Scientist: What surface does this 63-residue minibinder cover on its target, a thioredoxin-dependent peroxiredoxin from leotiomyceta?

The target is: MSLSEELSKVYDIFHTTAPPALTVPVRDATSSIKAAFDPSKAIQPGHQFPSFSLDDANHHTVTSESLLSKGPLLITFYRGSWCPFCNLTLRAYQQHLQAFRKRGVQFVAITPELPDTSISSVEKQELEYPVLSDVGCKLARQLGIVWAQPDTMRPIFDHLGVDWDKDYGNGASERLEVPIPATILVGKDSVVMETFIEANYHERLDPEIALSWLDKHQL

The starting binder is: MLTEEERLRAEVIREAREVLREGNFTRDDEQMIEMILRWAEEGEATEENYRNMLAYLREVRDR

Co-folded model of the target and the binder:
């Protein structure tokens, strides 16, 4: 079953079983970001990818320079460990990790969750790639992919057990900021080669399509 | 006297607890089953939700 098929299944189950008090705010928030997001204002192929220095889930600092010294970089941005679509995506990229490594491509995932929160997901899913903490969405903001959740989403996050200040850092509960899900291929020269940035939160780049990006660029 | 909605709600709760006890499901199913149980126990779901919940729970059991 492809990642796209798994994502669609989870989406359909949620939207048919969950009470309207949860599904209506989710649909409204999704419609709003789909209408508001201008992909021409987000990072584009040909742009310089910003340098970064972020902590992984074990509190070790990882830099863009150190990653790019080893090869091209494939990055996926995700919202948090509470998100089932994110977890499916992280597992799908884990299952394809050796295929990326065979081509000399470094794969990482980036989330605004603090390391102490994201480590549970890393351990439960047995992830072997770095999961980096973009606290405050600082990198995501430079890329033009930050999404502030409306207050109507608070009951959904409460139901999912999200404690924003604990999980994302002090002050996060006032902003409710997460990245728009994105997958980006960056060349060794820090130039962006491909982007997939989708405001529709249940859609993610299938790892097989990411592999076809590598073929397209002769990697 | 139970309404159809109350009868379905009670059935969802029983079925969800049975599925969780049996343990024959994926980790993604587990999260959904636990949410379904919580929604039914809180009583915030509609009759249509309960029917869809039952269909899903029975599908998981039949795998």
């Amino acid at each position: 079953m492809s990642l796209s098929e798994e994502l669609s299944k989870v989406y359909d189950i949620f939207h048919t079983t969950a009470p309207p008090a949860l599904t209506v705010p989710v649909r409204d928030a999704t419609s709003s970001i789909k209408a508001a997001f201008d992909p021409s204002k987000a990072i584009q192929p040909g742009h310089q990818f910003p340098s970064f220095s972020l902590d992984d889930a074990n509190h070790h600092t990882v830099t863009s320079e150190s990653l790019l010294s080893k090869g091209p970089l494939l990055i996926t941005f995700y919202r948090g460990s509470w998100c089932p679509f994110c977890n499916l995506t992280l597992r799908a990229y884990q299952q394809h990790l050796q295929a990326f490594r065979k081509r000399g491509v470094q794969f990482v995932a980036i989330t605004p969750e603090l390391p102490d929160t994201s480590i549970s997901s890393v351990e439960k899913q047995e992830l072997e790639y770095p999961v980096l903490s973009d606290v405050g969405c600082k990198l995501a903001r430079q890329l033009g992919i930050v999404w502030a959740q409306p207050d109507t989403m608070r009951p959904i996050f409460d139901h999912l057990g999200v404690d924003w200040d604990k999980d994302y850092g002090n002050g996060a509960s006032e902003r409710l900021e997460v990245p728009i899900p994105a997958t980006i291929l960056v060349g060794k020269d820090s130039v962006v080669m491909e982007t997939f940035i989708e405001a529709n939160y249940h859609e993610r780049l299938d790892p097989e399509i990411a592999l076809s990006w590598l073929d397209k660029h002769q990697l | 006297m139970l309404t159809e909605e109350e009868r379905l709600r009670a059935e969802v709760i029983r079925e969800a607890r049975e599925v969780l006890r049996e343990g024959n499901f994926t980790r993604d199913d587990e999260q959904m089953i636990e949410m379904i149980l919580r929604w039914a126990e809180e009583g915030e779901a509609t009759e249509e939700n309960y029917r869809n919940m039952l269909a899903y729970l029975r599908e998981v059991r039949d795998r």

Colleague: It covers a mostly helical patch of the target, including I13 to L22 and H159, using its own second and third helices. Every structure and binding outcome here is computed rather than measured.

Scientist: If I introduce D28W, I36E, E42H and N52R into the binder, does binding go down?

Colleague: Yes, predicted binding drops sharply. The mutations remove D28's salt bridge to target R91, put a charge where I36 rests on target T17, and replace N52, which hydrogen-bonds to the target's T16 backbone. E42 only grazes the target. No reliable pose emerges, so the cause stays open.

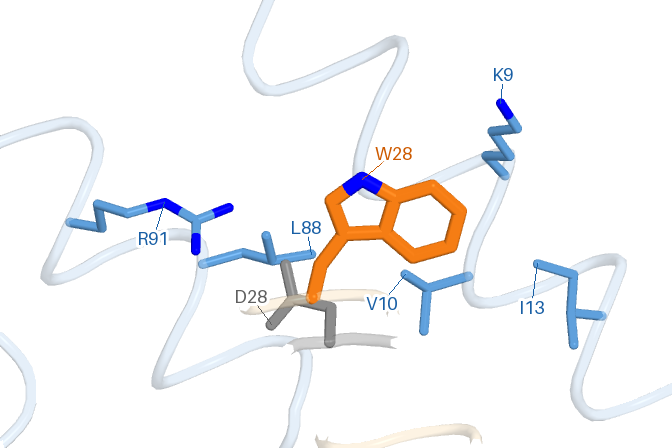
D28W is shown near target V10, L88 and R91, with the old side chain gray, the new one orange and target residues blue. Dashes in these pictures mark polar contacts in a single prediction; only those that persist from model to model count as bonds in the text.

Scientist: Is the R38L, W39V, N49Y mutant an upgrade?

Colleague: No, a large predicted downgrade, with no dependable pose. W39 lies against target F14, T17, A18, P19, L22 and H159, a spread that valine is probably too small to cover. R38 and N49, both also replaced, hydrogen-bond to the target's backbone, at H159 and at T16 and A18 respectively.

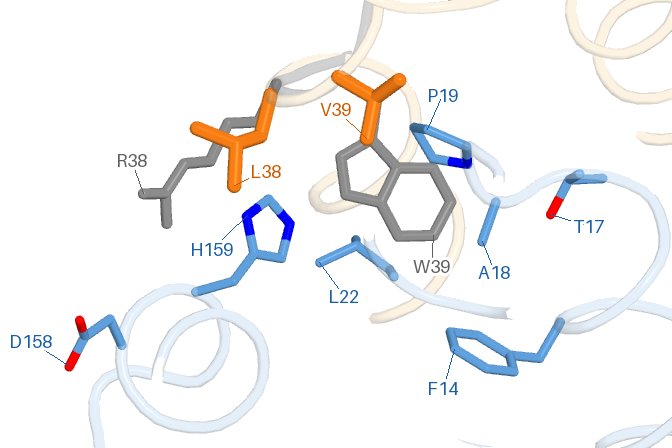
W39V and R38L are laid onto the earlier pose, near target F14, P19, L22 and H159.

Scientist: True or false: the M32L, M35N, N49E mutant binds less tightly than the best design so far.

Colleague: True, much less tightly in the prediction, and its placement is uncertain. M32 normally rests against target I13 and F14, while M35 skims H159 and L160. Glutamate at 49 cannot donate hydrogen bonds as asparagine does, which may contribute.

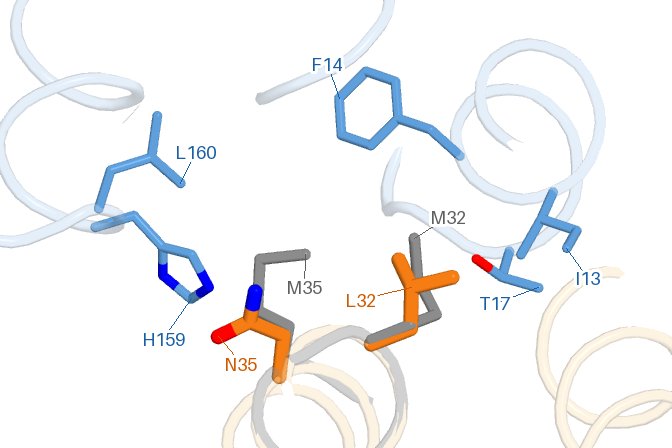
M32L and M35N are laid onto the earlier pose, near target I13, F14, H159 and L160.

Scientist: Explain what D28Q, E34R, E44L and M53Q do to binding.

Colleague: They enhance predicted binding, and this mutant becomes the best design so far. Neutral Q28 gives up the salt bridge but escapes repulsion from target E6 and settles against V10 and L88. Loop residue L44 meets target P19, which glutamate hardly reached. Q53 keeps methionine's contact with target T17 and adds a backbone hydrogen bond. R34 makes no lasting contact, and the individual contributions cannot be separated.

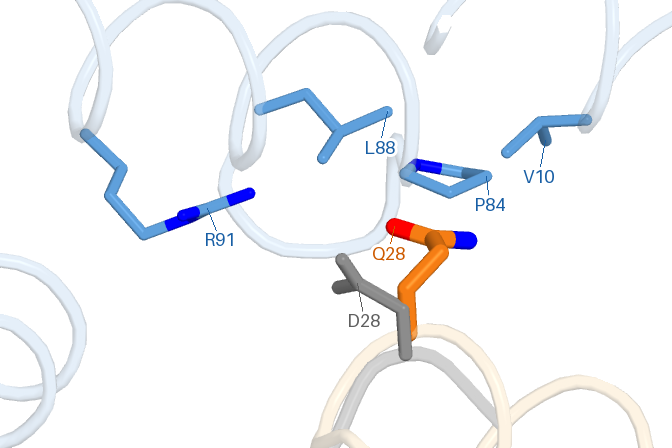
D28Q is shown with target V10, P84, L88 and R91.

Scientist: Categorise V12S, E18R and F25S: affinity-enhancing, affinity-reducing or affinity-neutral.

Colleague: Affinity-enhancing, by prediction, so they are carried forward. These positions, in the first helix and the following loop, have no steady target contact before or after. Binder R27 no longer sits near the like charge of target K124, but the contacts otherwise leave the gain unexplained.

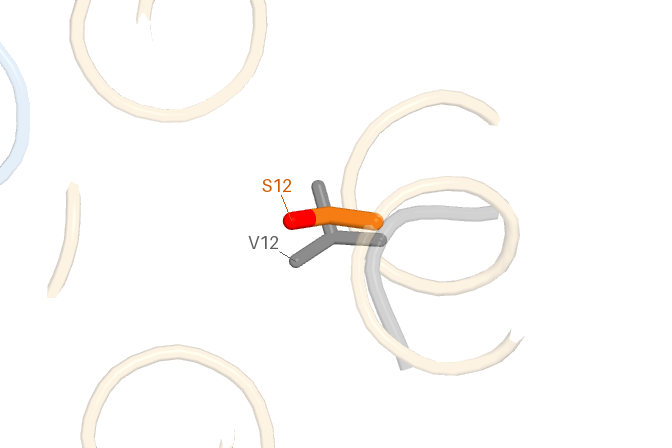
V12S is shown with no target residue close enough to draw.

Scientist: How does the R38L, W39L, N49H, R63L mutant compare in affinity with the best design so far?

Colleague: It is predicted to fall far short, with no trustworthy pose. R63L removes a positive charge near target K9, but the mutant also gives up W39's broad ring and replaces the backbone-binding R38 and N49. Those losses plausibly dominate.

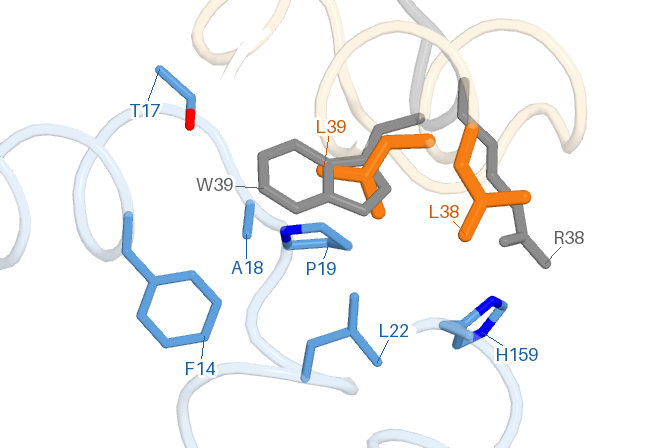
W39L and R38L are shown with target F14, T17, P19, L22 and H159.

Scientist: If I introduce V19I and E42S, does binding go down?

Colleague: No, predicted binding goes up, making this the best design so far. Position 19 stays off the interface, and S42 only brushes target H159, as glutamate did. Elsewhere, binder Q31 gains a hydrogen bond to the target's W82 backbone and M32 reaches target V10 and P84, while R38 loses its packing against H159. The effect may be an indirect shift in seating.

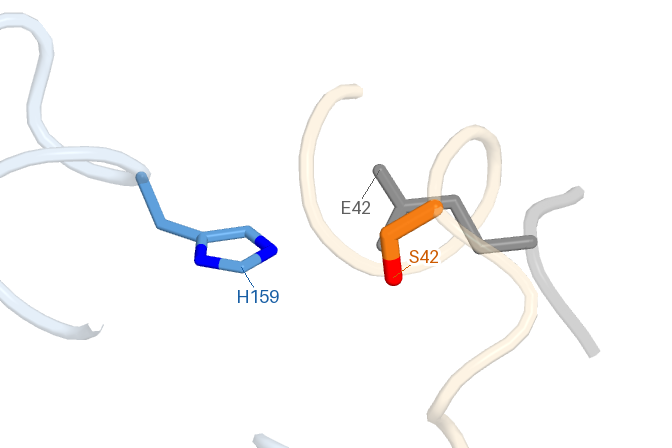
E42S is shown beside target H159.

Scientist: Is the M32I, R38A, E59V mutant an upgrade?

Colleague: No, a steep predicted downgrade. M32 spans target V10, I13 and P84, whereas the shorter, branched isoleucine keeps only I13. Alanine loses R38's hydrogen bond to target H159, and V59 loses a faint contact with target K9. Binder R27 also leaves target K124, and Q28 leaves V10. Reach seems to matter along this helix.

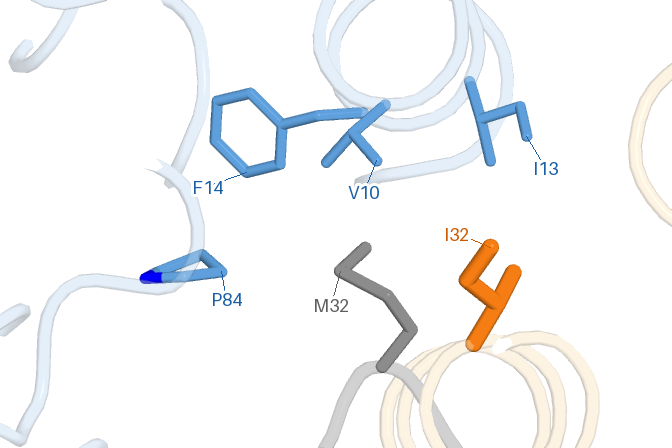
M32I is shown with target V10, I13, F14 and P84.

Scientist: True or false: the Q31N, L44W, N49Y, Q53T mutant binds less tightly than the best design so far.

Colleague: True, predicted binding is far weaker, and the pose is unresolved. Q31 hydrogen-bonds to target N87 and the backbone of S81 and W82, and Q53 to the backbone of T17. Shorter replacements may not reach those partners, while the large rings at 44 and 49 may fit poorly around target T16 to P19.

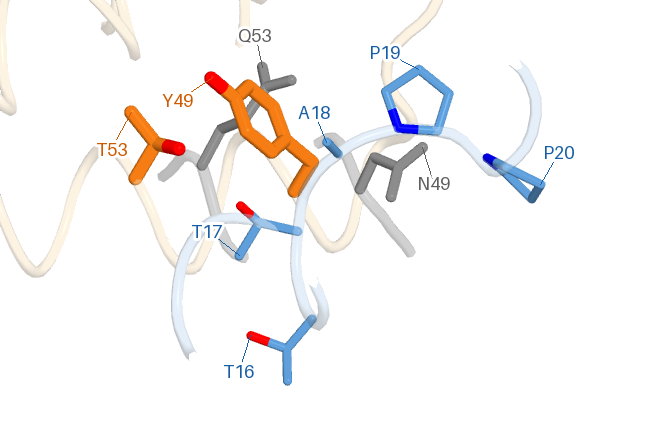
N49Y and Q53T are shown along target T16 to P20.

Scientist: Explain what Q31V and R63H do to binding.

Colleague: They severely impair predicted binding. Valine cannot make Q31's hydrogen bonds and only grazes target P84, which binder M32 also lets go. H63 drops the unfavorable approach to target K9, so the lost glutamine is the likelier cause.

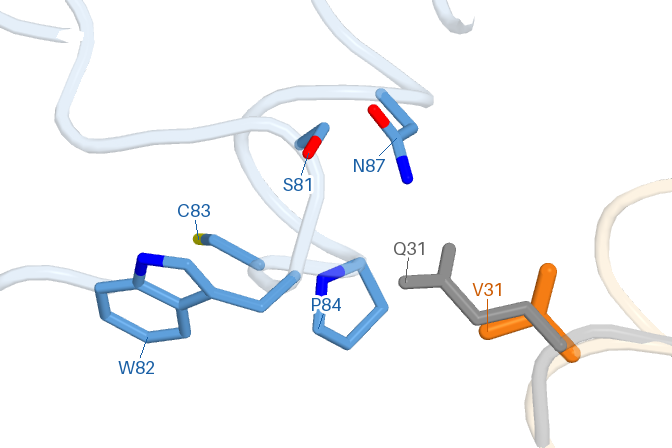
Q31V is shown with target S81 to P84 and N87.

Scientist: Categorise L44I with R63N: affinity-enhancing, affinity-reducing or affinity-neutral.

Colleague: About affinity-neutral in the prediction, so neither is kept. I44 retains target P19 and adds L22 and H159, N63 has no steady contact with target K9, and binder M32 trades target V10 for F14. Extra packing and less repulsion bring no evident net gain.

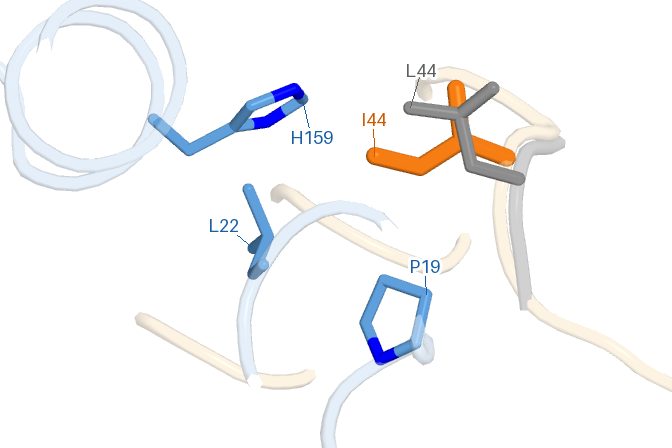
L44I is shown with target P19, L22 and H159.

Scientist: How does the Q31E, Y56L mutant compare with the best design so far?

Colleague: It falls short in predicted affinity. L56 still touches target I13, as tyrosine did, but E31 has no stable contact. Glutamate matches glutamine's size yet lacks its hydrogen-bond donor, suggesting that length alone is insufficient. Binder Q28 and M32 also lose packing, although R38 and W39 gain contacts with target H159.

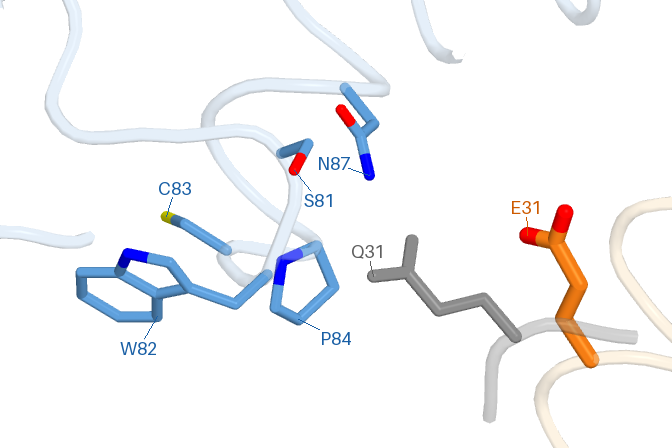
Q31E is shown with target S81 to P84 and N87.

Scientist: If I introduce L44F, Q53L and R63Y, does binding go down?

Colleague: Yes, predicted binding drops heavily, leaving no credible pose. Leucine cannot make Q53's hydrogen bond to target T17, and phenylalanine may be too bulky beside target P19. Tyrosine removes the charge near target K9. No single mutation can be blamed.

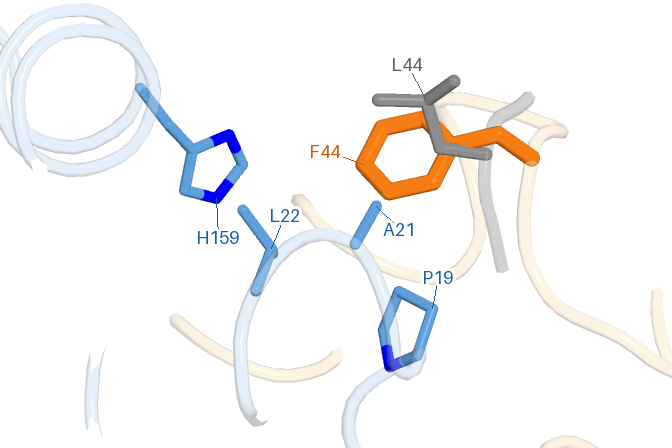
L44F is shown with target P19, A21, L22 and H159.

Scientist: Is the Q28L, Q31M, L44S, Q53H mutant an upgrade?

Colleague: No, a predicted downgrade. M31 lies against target P84 and L88 but lacks glutamine's hydrogen bonds. L28 keeps target L88 while swapping V10 for E6, S44 scarcely reaches target P19, and H53 preserves the bond to target T17. Binder R27 moves from target K124 to R91. The new packing apparently fails to repay the losses.

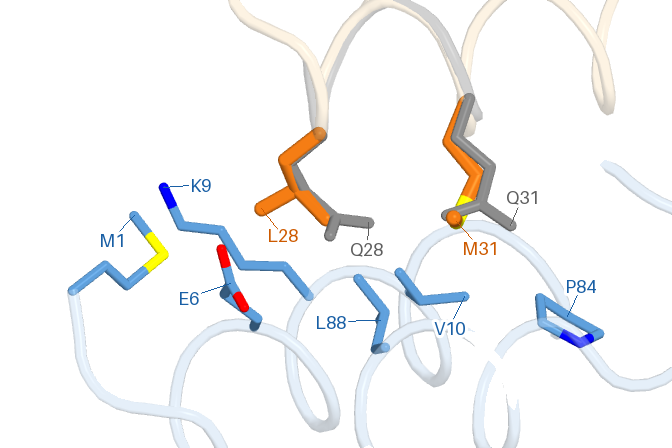
Q28L and Q31M are shown near target E6, V10, P84 and L88, with the old binder laid onto the new pose.

Scientist: True or false: the R38E, S42V, R63V mutant binds less tightly than the best design so far.

Colleague: True, far less tightly by prediction. E38 touches target H159 but loses the backbone hydrogen bond, probably because it cannot donate one. V42 and V63 make no steady contact. Binder W39 gains a bond to H159, but R27 loses target K124 and Q31 loses its bond to target W82.

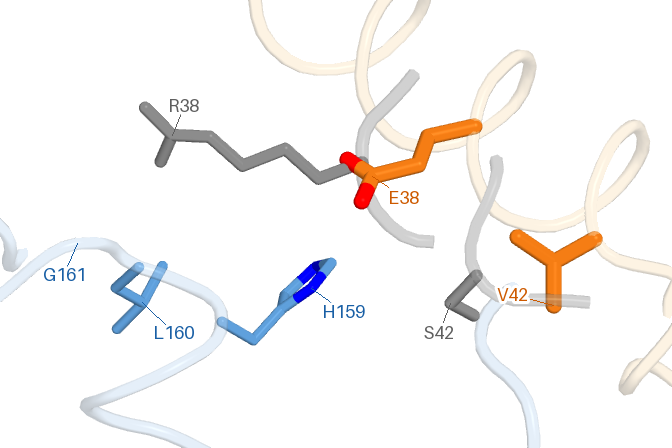
R38E and S42V are shown with target H159, L160 and G161.

Scientist: Which design comes out best overall?

Colleague: The one carrying V12S, E18R, V19I, F25S, D28Q, E34R, E42S, E44L and M53Q. It has a confidently modelled interface and is predicted to bind far better than the start.

Its sequence is: MLTEEERLRAESIREARRILREGNSTRQDEQMIRMILRWAESGLATEENYRNQLAYLREVRDR

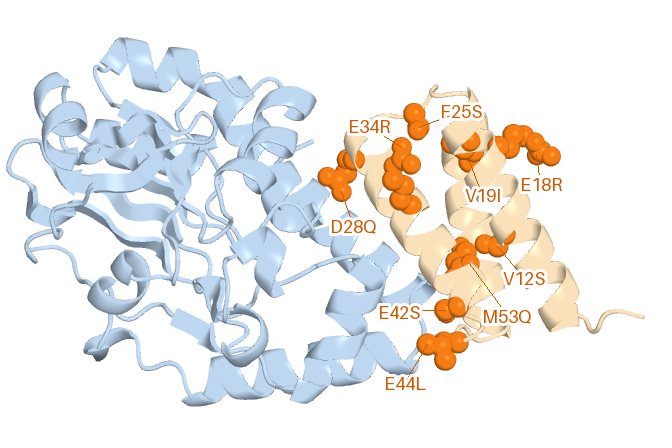
The final complex shows the target pale blue, the binder pale orange and the changed side chains as orange spheres.

Scientist: What does this target want from a binder?

Colleague: The predictions favor nonpolar packing flanked by hydrogen bonds to the target's backbone. For packing, that means binder W39's broad ring between target F14, P19, L22 and H159, a long, flexible M32 across V10, I13 and P84, and leucine or isoleucine at 44 against P19. For hydrogen bonds, it means donors: Q31 to target S81 and W82, plus N87, R38 to H159, and N49, N52 and Q53 along T16 to A18. A neutral Q28 appears to suit target V10 and L88.

The predictions argue against shrinking W39, replacing Q31, R38 or N49, or putting an aromatic ring at 44, and removing R63's charge shows no benefit. Since every mutant combines mutations, each preference for a single position remains an inference.